Student: The target is a bacterial HigA family addiction module antidote protein.

Target sequence: MTNITKNEFKPNYAVPPGETLEETLEAIGMSQQELAERIGQPLKTINELIQGKTAITADTALQLEKVIGVSAEFWLRLEQQYRETLARLYEQEHLVQILPK

Starting nanobody: QVQLVESGGGLVQPGGSLRLSCAASGSISIYIGSGWYRQAPGKQRELVAHIFSSGRTKYADSVKGRFTISRDNAKNTVYLQMNSLKPEDTAVYYCNERSIGGGLGFGPPLEIYDSWGQGTQVTVSS

Computed backbone of the complex, before any changes:
């Protein structure tokens, strides 16, 4: 039985999934270079994922599951949440700019 | 199953200090990090501070230099020392813990879980 919360958490900031990836690698003692080698991607690509410059694709999510063990579904859900948050923040900034007073 | 118990909130005057505590108990998991978030009325919940399993820390710009996050690994307790408090710091503060586990069972695929406390009120007012 996991912690159960029914509250939707909608933060007012965007957290790139790469921050979670970096945190996970630190916790399990795997370097970014080791990850790159094991999933067959250049180190630069891993760096870009962590910096939020590159989206986590389905292929990358499956590679992360294979190598780290954390589900592809989790990584894709983080990516979706990140993109949704960015869109909401952009919409809020756009509305503020066009609203008078 | 991780259970988080927050304490240390209260009413304090501007310029004052409070220390929040978040004690974690429960299931066998791989700990990956903890954080403090806050939510003021009418606003969305925002990150205040995060501490990684490595000990590395991260802060919101609005609290840098005033707040310090730390962890006592032996007690599984995360602290937020809040100094030089301002009325803008008024909010419900929530602690969060992130861990890796296999849900109810064993074997892959694993999940990363976010566990949340129920929150503690911090009010900064004269």
């Amino acid at each position: 039985m996991t912690n159960i919360t029914k509250n939707e958490f909608k933060p007012n900031y965007a957290v790139p999934p790469g921050e979670t990836l970096e945190e996970t690698l630190e916790a399990i003692g795997m370097s970014q270079q080791e990850l790159a080698e094991r999933i067959g991607q250049p180190l630069k690509t891993i760096n870009e994922l962590i910096q939020g410059k590159t989206a986590i694709t389905a292929d990358t999510a499956l590679q992360l599951e294979k190598v780290i063990g954390v589900s592809a579904e989790f990584w894709l859900r983080l990516e979706q949440q990140y993109r949704e948050t960015l869109a909401r923040l952009y919409e809020q900034e756009h509305l503020v700019q066009i609203l008078p007073k | 199953q991780v259970q988080l118990v927050e304490s240390g909130g209260g009413l304090v005057q501007p310029g004052g200090s409070l220390r929040l505590s978040c004690a974690a108990s429960g299931s066998i998991s791989i700990y990956i990090g903890s954080g403090w978030y806050r939510q003021a009325p009418g606003k969305q919940r925002e990150l205040v501070a995060h501490i990684f399993s490595s000990g590395r820390t991260k802060y919101a710009d609005s609290v840098k230099g005033r707040f310090t996050i730390s962890r006592d690994n032996a007690k599984n307790t995360v602290y937020l020392q809040m100094n030089s408090l301002k009325p803008e710091d008024t909010a419900v503060y929530y602690c969060n813990e992130r861990s890796i586990g296999g849900g109810l069972g064993f074997g892959p695929p694993l999940e990363i879980y976010d566990s949340w406390g129920q929150g503690t009120q911090v009010t900064v007012s004269s």

Tutor: Every structure and outcome here comes from computational prediction, not measurement.

Student: Numbering each chain sequentially, what does Phe106Gly do in the nanobody?

Tutor: Predicted binding is essentially unchanged. This CDR3 position has no lasting contact with the target as either phenylalanine or glycine, so the ring seems dispensable. The starting design stays the baseline.

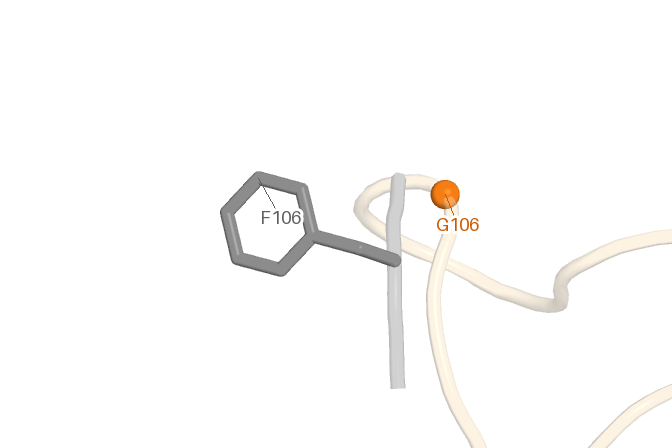
Phe106Gly, with no target residue near enough to draw; close-ups show old side chains in gray, new ones in orange and target residues in blue. These views use one predicted model apiece and draw its polar contacts as dashes; some don't hold up in repeat predictions, and the text doesn't count them.

Student: What about Tyr31Asp?

Tutor: It is predicted to bind far worse, with no reliable docking arrangement. Tyr31 in CDR1 only grazes target Ala27, which hardly explains the drop. Perhaps aspartate is repelled by the glutamates on that helix, or disturbs the loop.

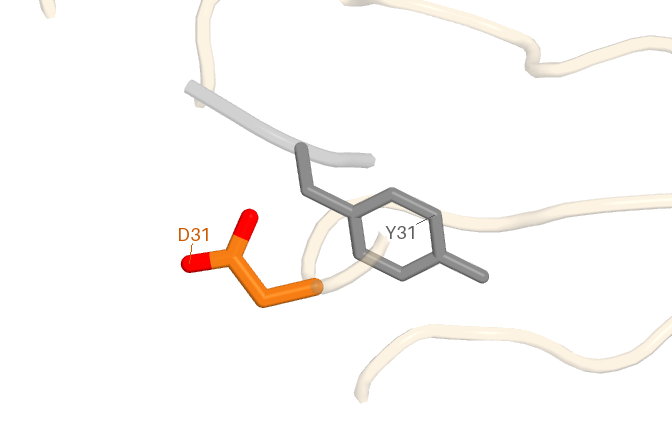
Tyr31Asp laid onto the baseline's pose, with no target residue close enough to show.

Student: And Ser53Asn/Ile100Thr/Ile112Leu?

Tutor: Much worse binding is predicted, and the complex becomes uncertain. In the baseline, CDR2's Ser53 rests on target Ala27. In CDR3, Ile100 brushes target Thr24, Ile28 and Val70, while Ile112 packs against target Val70 and Phe74. A poorer fit to this largely nonpolar patch is plausible, but no single replacement can be blamed.

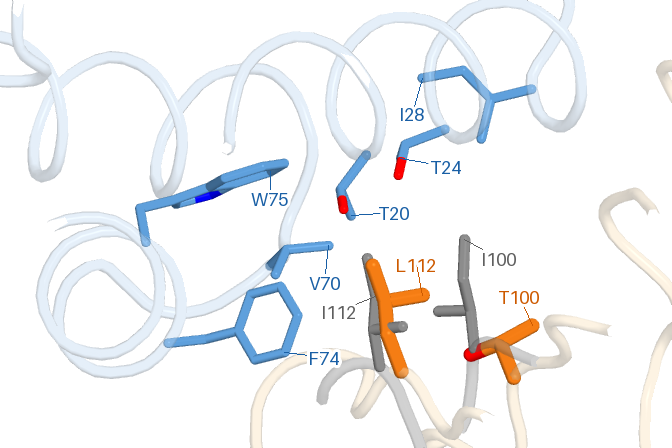
Ile112Leu and Ile100Thr with target Thr20, Thr24, Ile28, Val70, Phe74 and Trp75.

Student: How does Phe52Thr/Ser54Glu/Ser99Thr fare?

Tutor: This mutant is predicted to bind better and becomes the baseline. In CDR2, Phe52 only skimmed target Glu23 and Glu26, whereas Thr52 packs against the first and hydrogen-bonds to the second. Glu54 trades serine's hydrogen bond to target Glu26 for packing, despite their like charges. CDR3's position 99 makes no stable contact either way.

Elsewhere, Ile30 takes over from Ile32 on target Ala27, and Arg98 loses its salt bridge to target Glu23. A small hydroxyl side chain plausibly suits these acids, though Thr52's share of the gain is not isolated.

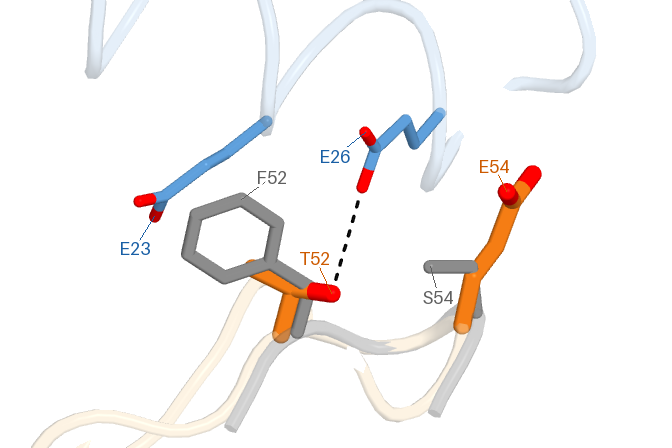
Phe52Thr and Ser54Glu beside target Glu23 and Glu26.

Student: From there, what happens with Thr52Phe/Leu110Gly/Glu111Gly?

Tutor: The prediction is far worse binding, without a trustworthy pose. Besides undoing Thr52, this strips side chains from a CDR3 stretch that holds the target. Leu110 packs on target Gly69 and Val70 and forms backbone hydrogen bonds with target Gly69 and Ser71. Glu111 hydrogen-bonds to target Ser71 and forms a salt bridge with target Arg77. Adjacent glycines may also leave the stretch too flexible.

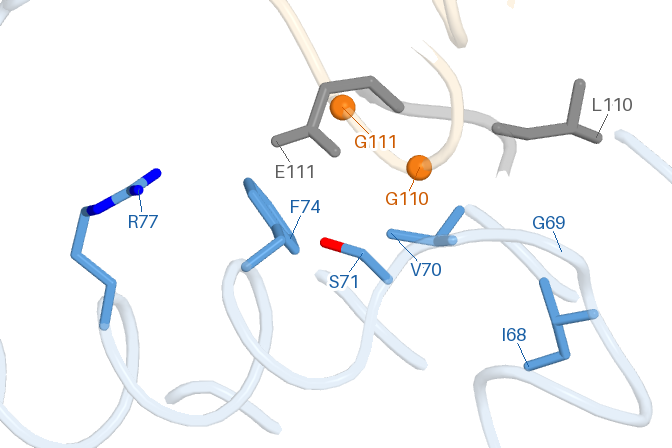
Leu110Gly and Glu111Gly with target Gly69, Val70, Ser71 and Arg77 among the residues drawn.

Student: What of Ile30Leu/Glu111Phe?

Tutor: It is predicted to bind worse. Leu30 in CDR1 sits on target Ala27 just as isoleucine does. Phe111, however, can supply neither the hydrogen bond to target Ser71 nor the salt bridge to target Arg77. That seems the likelier cost, and extra packing by Ile32, Thr52 and Arg56 does not make up for it.

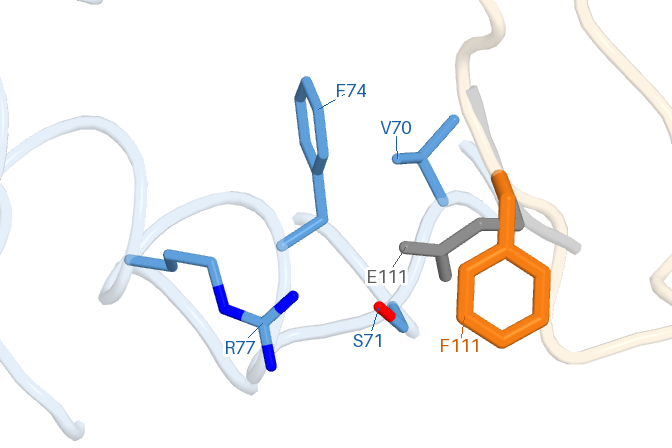
Glu111Phe near target Val70, Ser71, Phe74 and Arg77.

Student: And Ile112Leu alone?

Tutor: Predicted binding gets worse. Leucine keeps the contact with target Phe74 but loses target Val70, even as Ile100 settles against target Thr24 and Val70. The two side chains are equal in size, so isoleucine's branching near the backbone probably fits this hydrophobic site better.

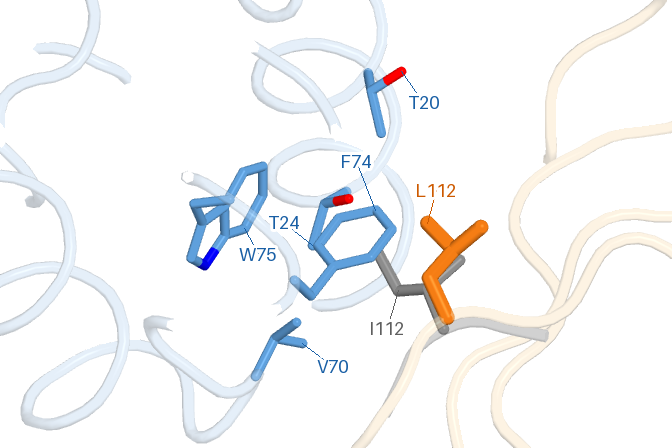
Ile112Leu with target Thr20, Thr24, Val70, Phe74 and Trp75.

Student: What does Thr52Tyr/Glu54Ser/Arg98Gln do?

Tutor: It is expected to bind far worse, and no convincing complex emerges. It replaces Thr52 and Glu54, which meet target Glu26, and CDR3's Arg98, which hydrogen-bonds to target Thr20. The starting design docks with a ring at 52 and serine at 54, so I suspect the loss of positive charge beside an acidic helix, although tyrosine could contribute.

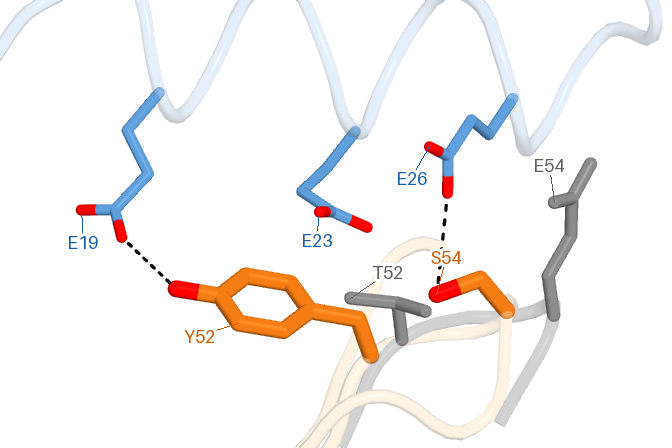
Thr52Tyr and Glu54Ser with target Glu19, Glu23 and Glu26.

Student: How about Gly33Ala?

Tutor: Better binding is predicted, making this the new baseline. Glycine at this CDR1 position has no steady contact, while alanine's methyl just reaches target Glu23. Ile32 regains target Ala27, and Arg56 loses its salt bridge to target Glu22. With so light a new contact, the benefit may come partly from a steadier backbone.

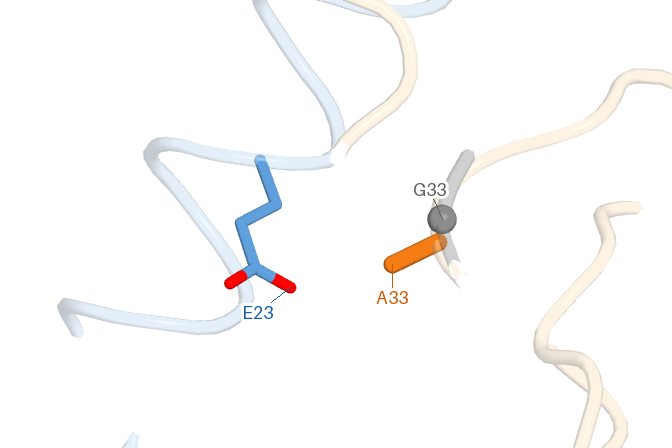
Gly33Ala next to target Glu23.

Student: And Leu110Ala/Tyr113Trp?

Tutor: The mutant is predicted to bind about as well, so the baseline stands. Ala110 gives up packing on target Gly69 and Val70 but keeps the backbone hydrogen bonds to target Gly69 and Ser71. Neither aromatic residue at 113 in CDR3 engages the target steadily. This suggests that position 110 works mainly through its backbone.

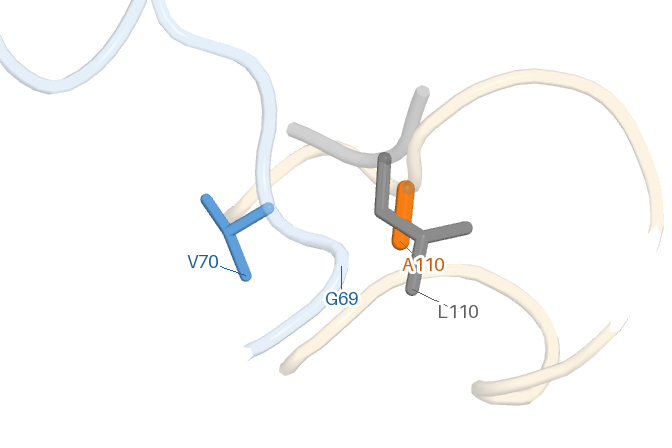
Leu110Ala beside target Gly69 and Val70.

Student: What comes of Tyr31Glu/Ala33His?

Tutor: It should bind worse, by the prediction. Glu31 grazes target Ala27 as tyrosine does. His33 packs on target Glu23 and hydrogen-bonds to it, but CDR2's His50 loses its own bond to that residue, so one partner simply replaces another. Ile32 also leaves target Ala27, while Arg56 recovers target Glu22. Either histidine's bulk or the added negative charge could be responsible.

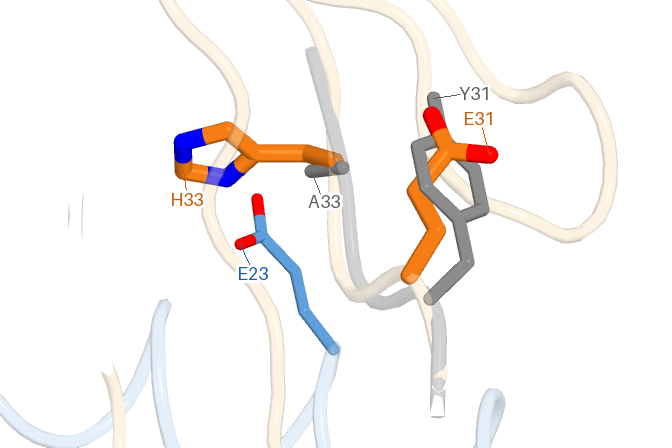
Ala33His and Tyr31Glu, shown with target Glu23.

Student: What about Gly102Pro/Pro108Gly?

Tutor: This one is predicted to bind better, and both replacements enter the baseline. Neither CDR3 position contacts the target consistently before or after, so contacts do not explain the gain. Proline restricts the backbone and glycine frees it, so the exchange may help the loop take its binding shape.

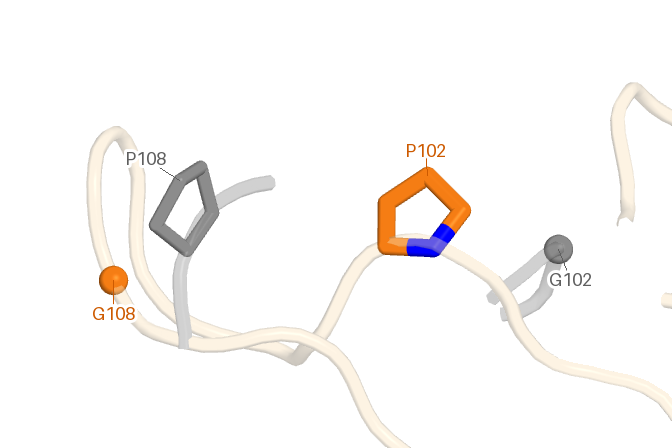
Gly102Pro and Pro108Gly, with the old binder laid onto the new pose and no target residue near enough to draw.

Student: And Ile32Leu/Pro109Lys?

Tutor: Worse binding is the prediction. Leu32 in CDR1 packs on target Glu23, as isoleucine does. In CDR3, Pro109 lies against target Glu65 and Ser71; lysine keeps Glu65 and adds a salt bridge to it, but loses Ser71. Around target Glu23, His50 and Thr52 lose packing while Ala33 gains it. New polar contacts from Thr52 and Arg56 do not rescue the mutant. Proline's rigidity may be worth more here than a salt bridge.

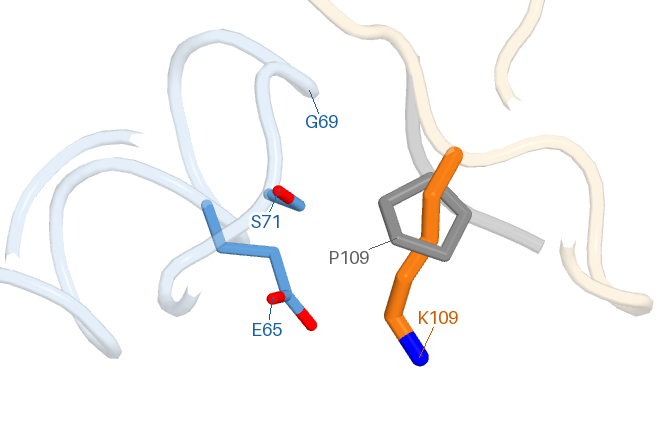
Pro109Lys with target Glu65, Gly69 and Ser71.

Student: How does Ile32Arg/Glu111Ser do?

Tutor: It is predicted to bind far worse, with no dependable pose. Arginine might seem a natural partner for target Glu23, but it replaces a compact side chain that packs there. Glu111 in this baseline hydrogen-bonds to target Ser71, despite lying near the like-charged target Glu73, and serine may be too short to substitute. Either replacement could be the cause.

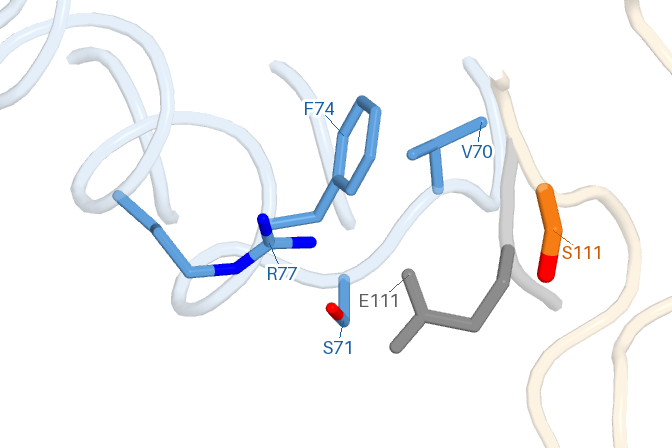
Glu111Ser near target Val70, Ser71, Phe74 and Arg77.

Student: And Ala33Tyr/Glu111Leu?

Tutor: Predicted binding is much worse. Tyr33 packs against target Glu23 while His50 stops doing so, which suggests crowding. Leu111 removes the like-charge encounter with target Glu73, but cannot hydrogen-bond to target Ser71 and hardly reaches it. Both changes may hurt.

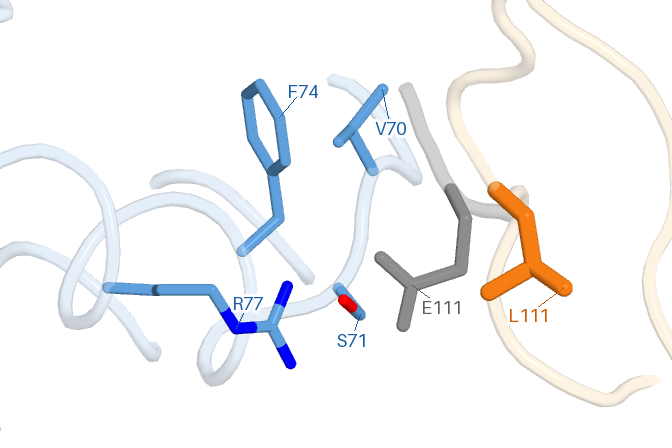
Glu111Leu with target Val70, Ser71, Phe74 and Arg77.

Student: What does Ile30Phe/Leu110Gly give?

Tutor: A mutant predicted to bind worse. Phe30 extends its packing from target Ala27 to target Ile28, and Thr52, Arg56 and Ile100 gain contacts too. Gly110 keeps its backbone hydrogen bonds but loses packing on target Gly69 and Val70. Alanine lost that packing without evident cost, so glycine's flexibility or the ring at 30 is the more likely problem.

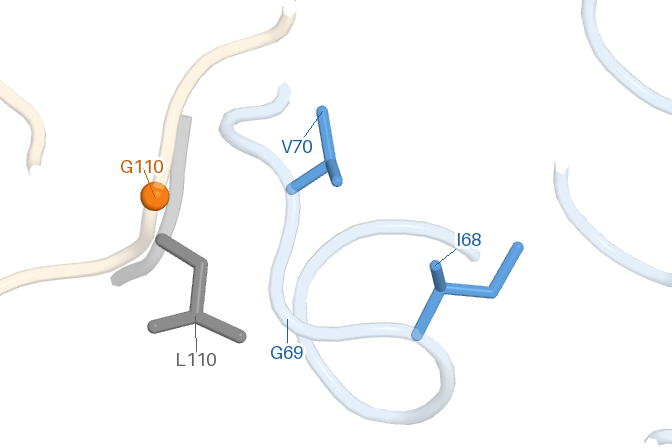
Leu110Gly beside target Ile68, Gly69 and Val70.

Student: And Glu54Asn?

Tutor: There is no real change in predicted binding, and the baseline stays. Glu54 packs against target Glu26, while asparagine only brushes it. Relief from like charge may offset the lost packing, or the position may matter little.

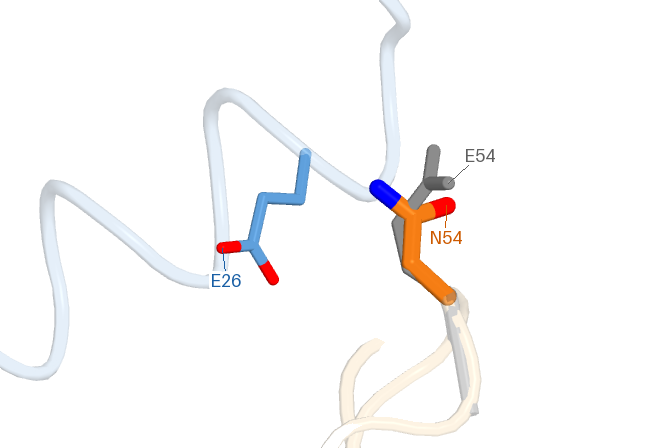
Glu54Asn next to target Glu26.

Student: Which design is best overall?

Tutor: The one carrying Gly33Ala/Phe52Thr/Ser54Glu/Ser99Thr/Gly102Pro/Pro108Gly. It is predicted to bind far better than the start, with a confidently modelled interface.

Final nanobody: QVQLVESGGGLVQPGGSLRLSCAASGSISIYIASGWYRQAPGKQRELVAHITSEGRTKYADSVKGRFTISRDNAKNTVYLQMNSLKPEDTAVYYCNERTIGPGLGFGGPLEIYDSWGQGTQVTVSS

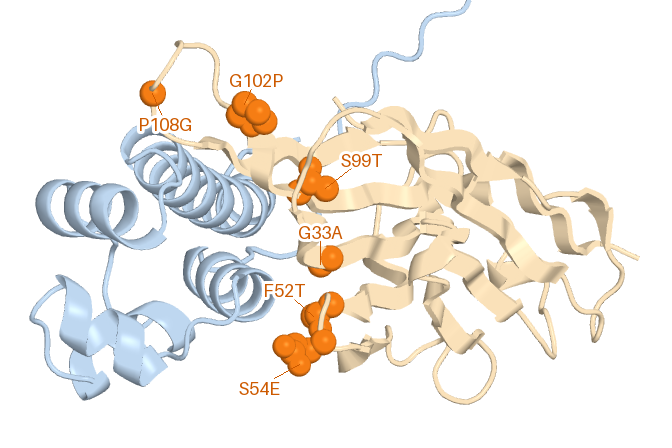
The final complex, with the target in pale blue, the binder in pale orange and side chains that differ from the start as orange spheres.

Student: So what does this target want from a binder?

Tutor: Along its acidic helix, the predictions favor positive or polar partners: Lys58 for target Glu19, Arg56 for target Glu26, His50 for target Glu23 and Arg98 for target Thr20. Beside them, they favor small side chains, alanine at 33 and probably threonine at 52, with Ile30 and Ile32 packing on target Ala27 and Glu23.

In CDR3, they favor Pro109 against target Glu65 and Ser71, a backbone at 110 that pairs with target Gly69 and Ser71, and isoleucine at 112 against target Val70 and Phe74. Glutamate at 111, bonding to target Ser71, also looks valuable: every mutant replacing it fares worse, though always alongside other changes. Framework residues Tyr37, Arg45 and Trp116 pack on target Phe9, Gln44 on target Lys10 and Leu47 on target Tyr13, but none is varied.

The predictions argue against aspartate at 31 and leucine at 112 and, less directly, against bulky residues at 33, glycine at 110 and giving up Arg98. They favor a close fit, and possibly a well-shaped loop, over simply adding contacts.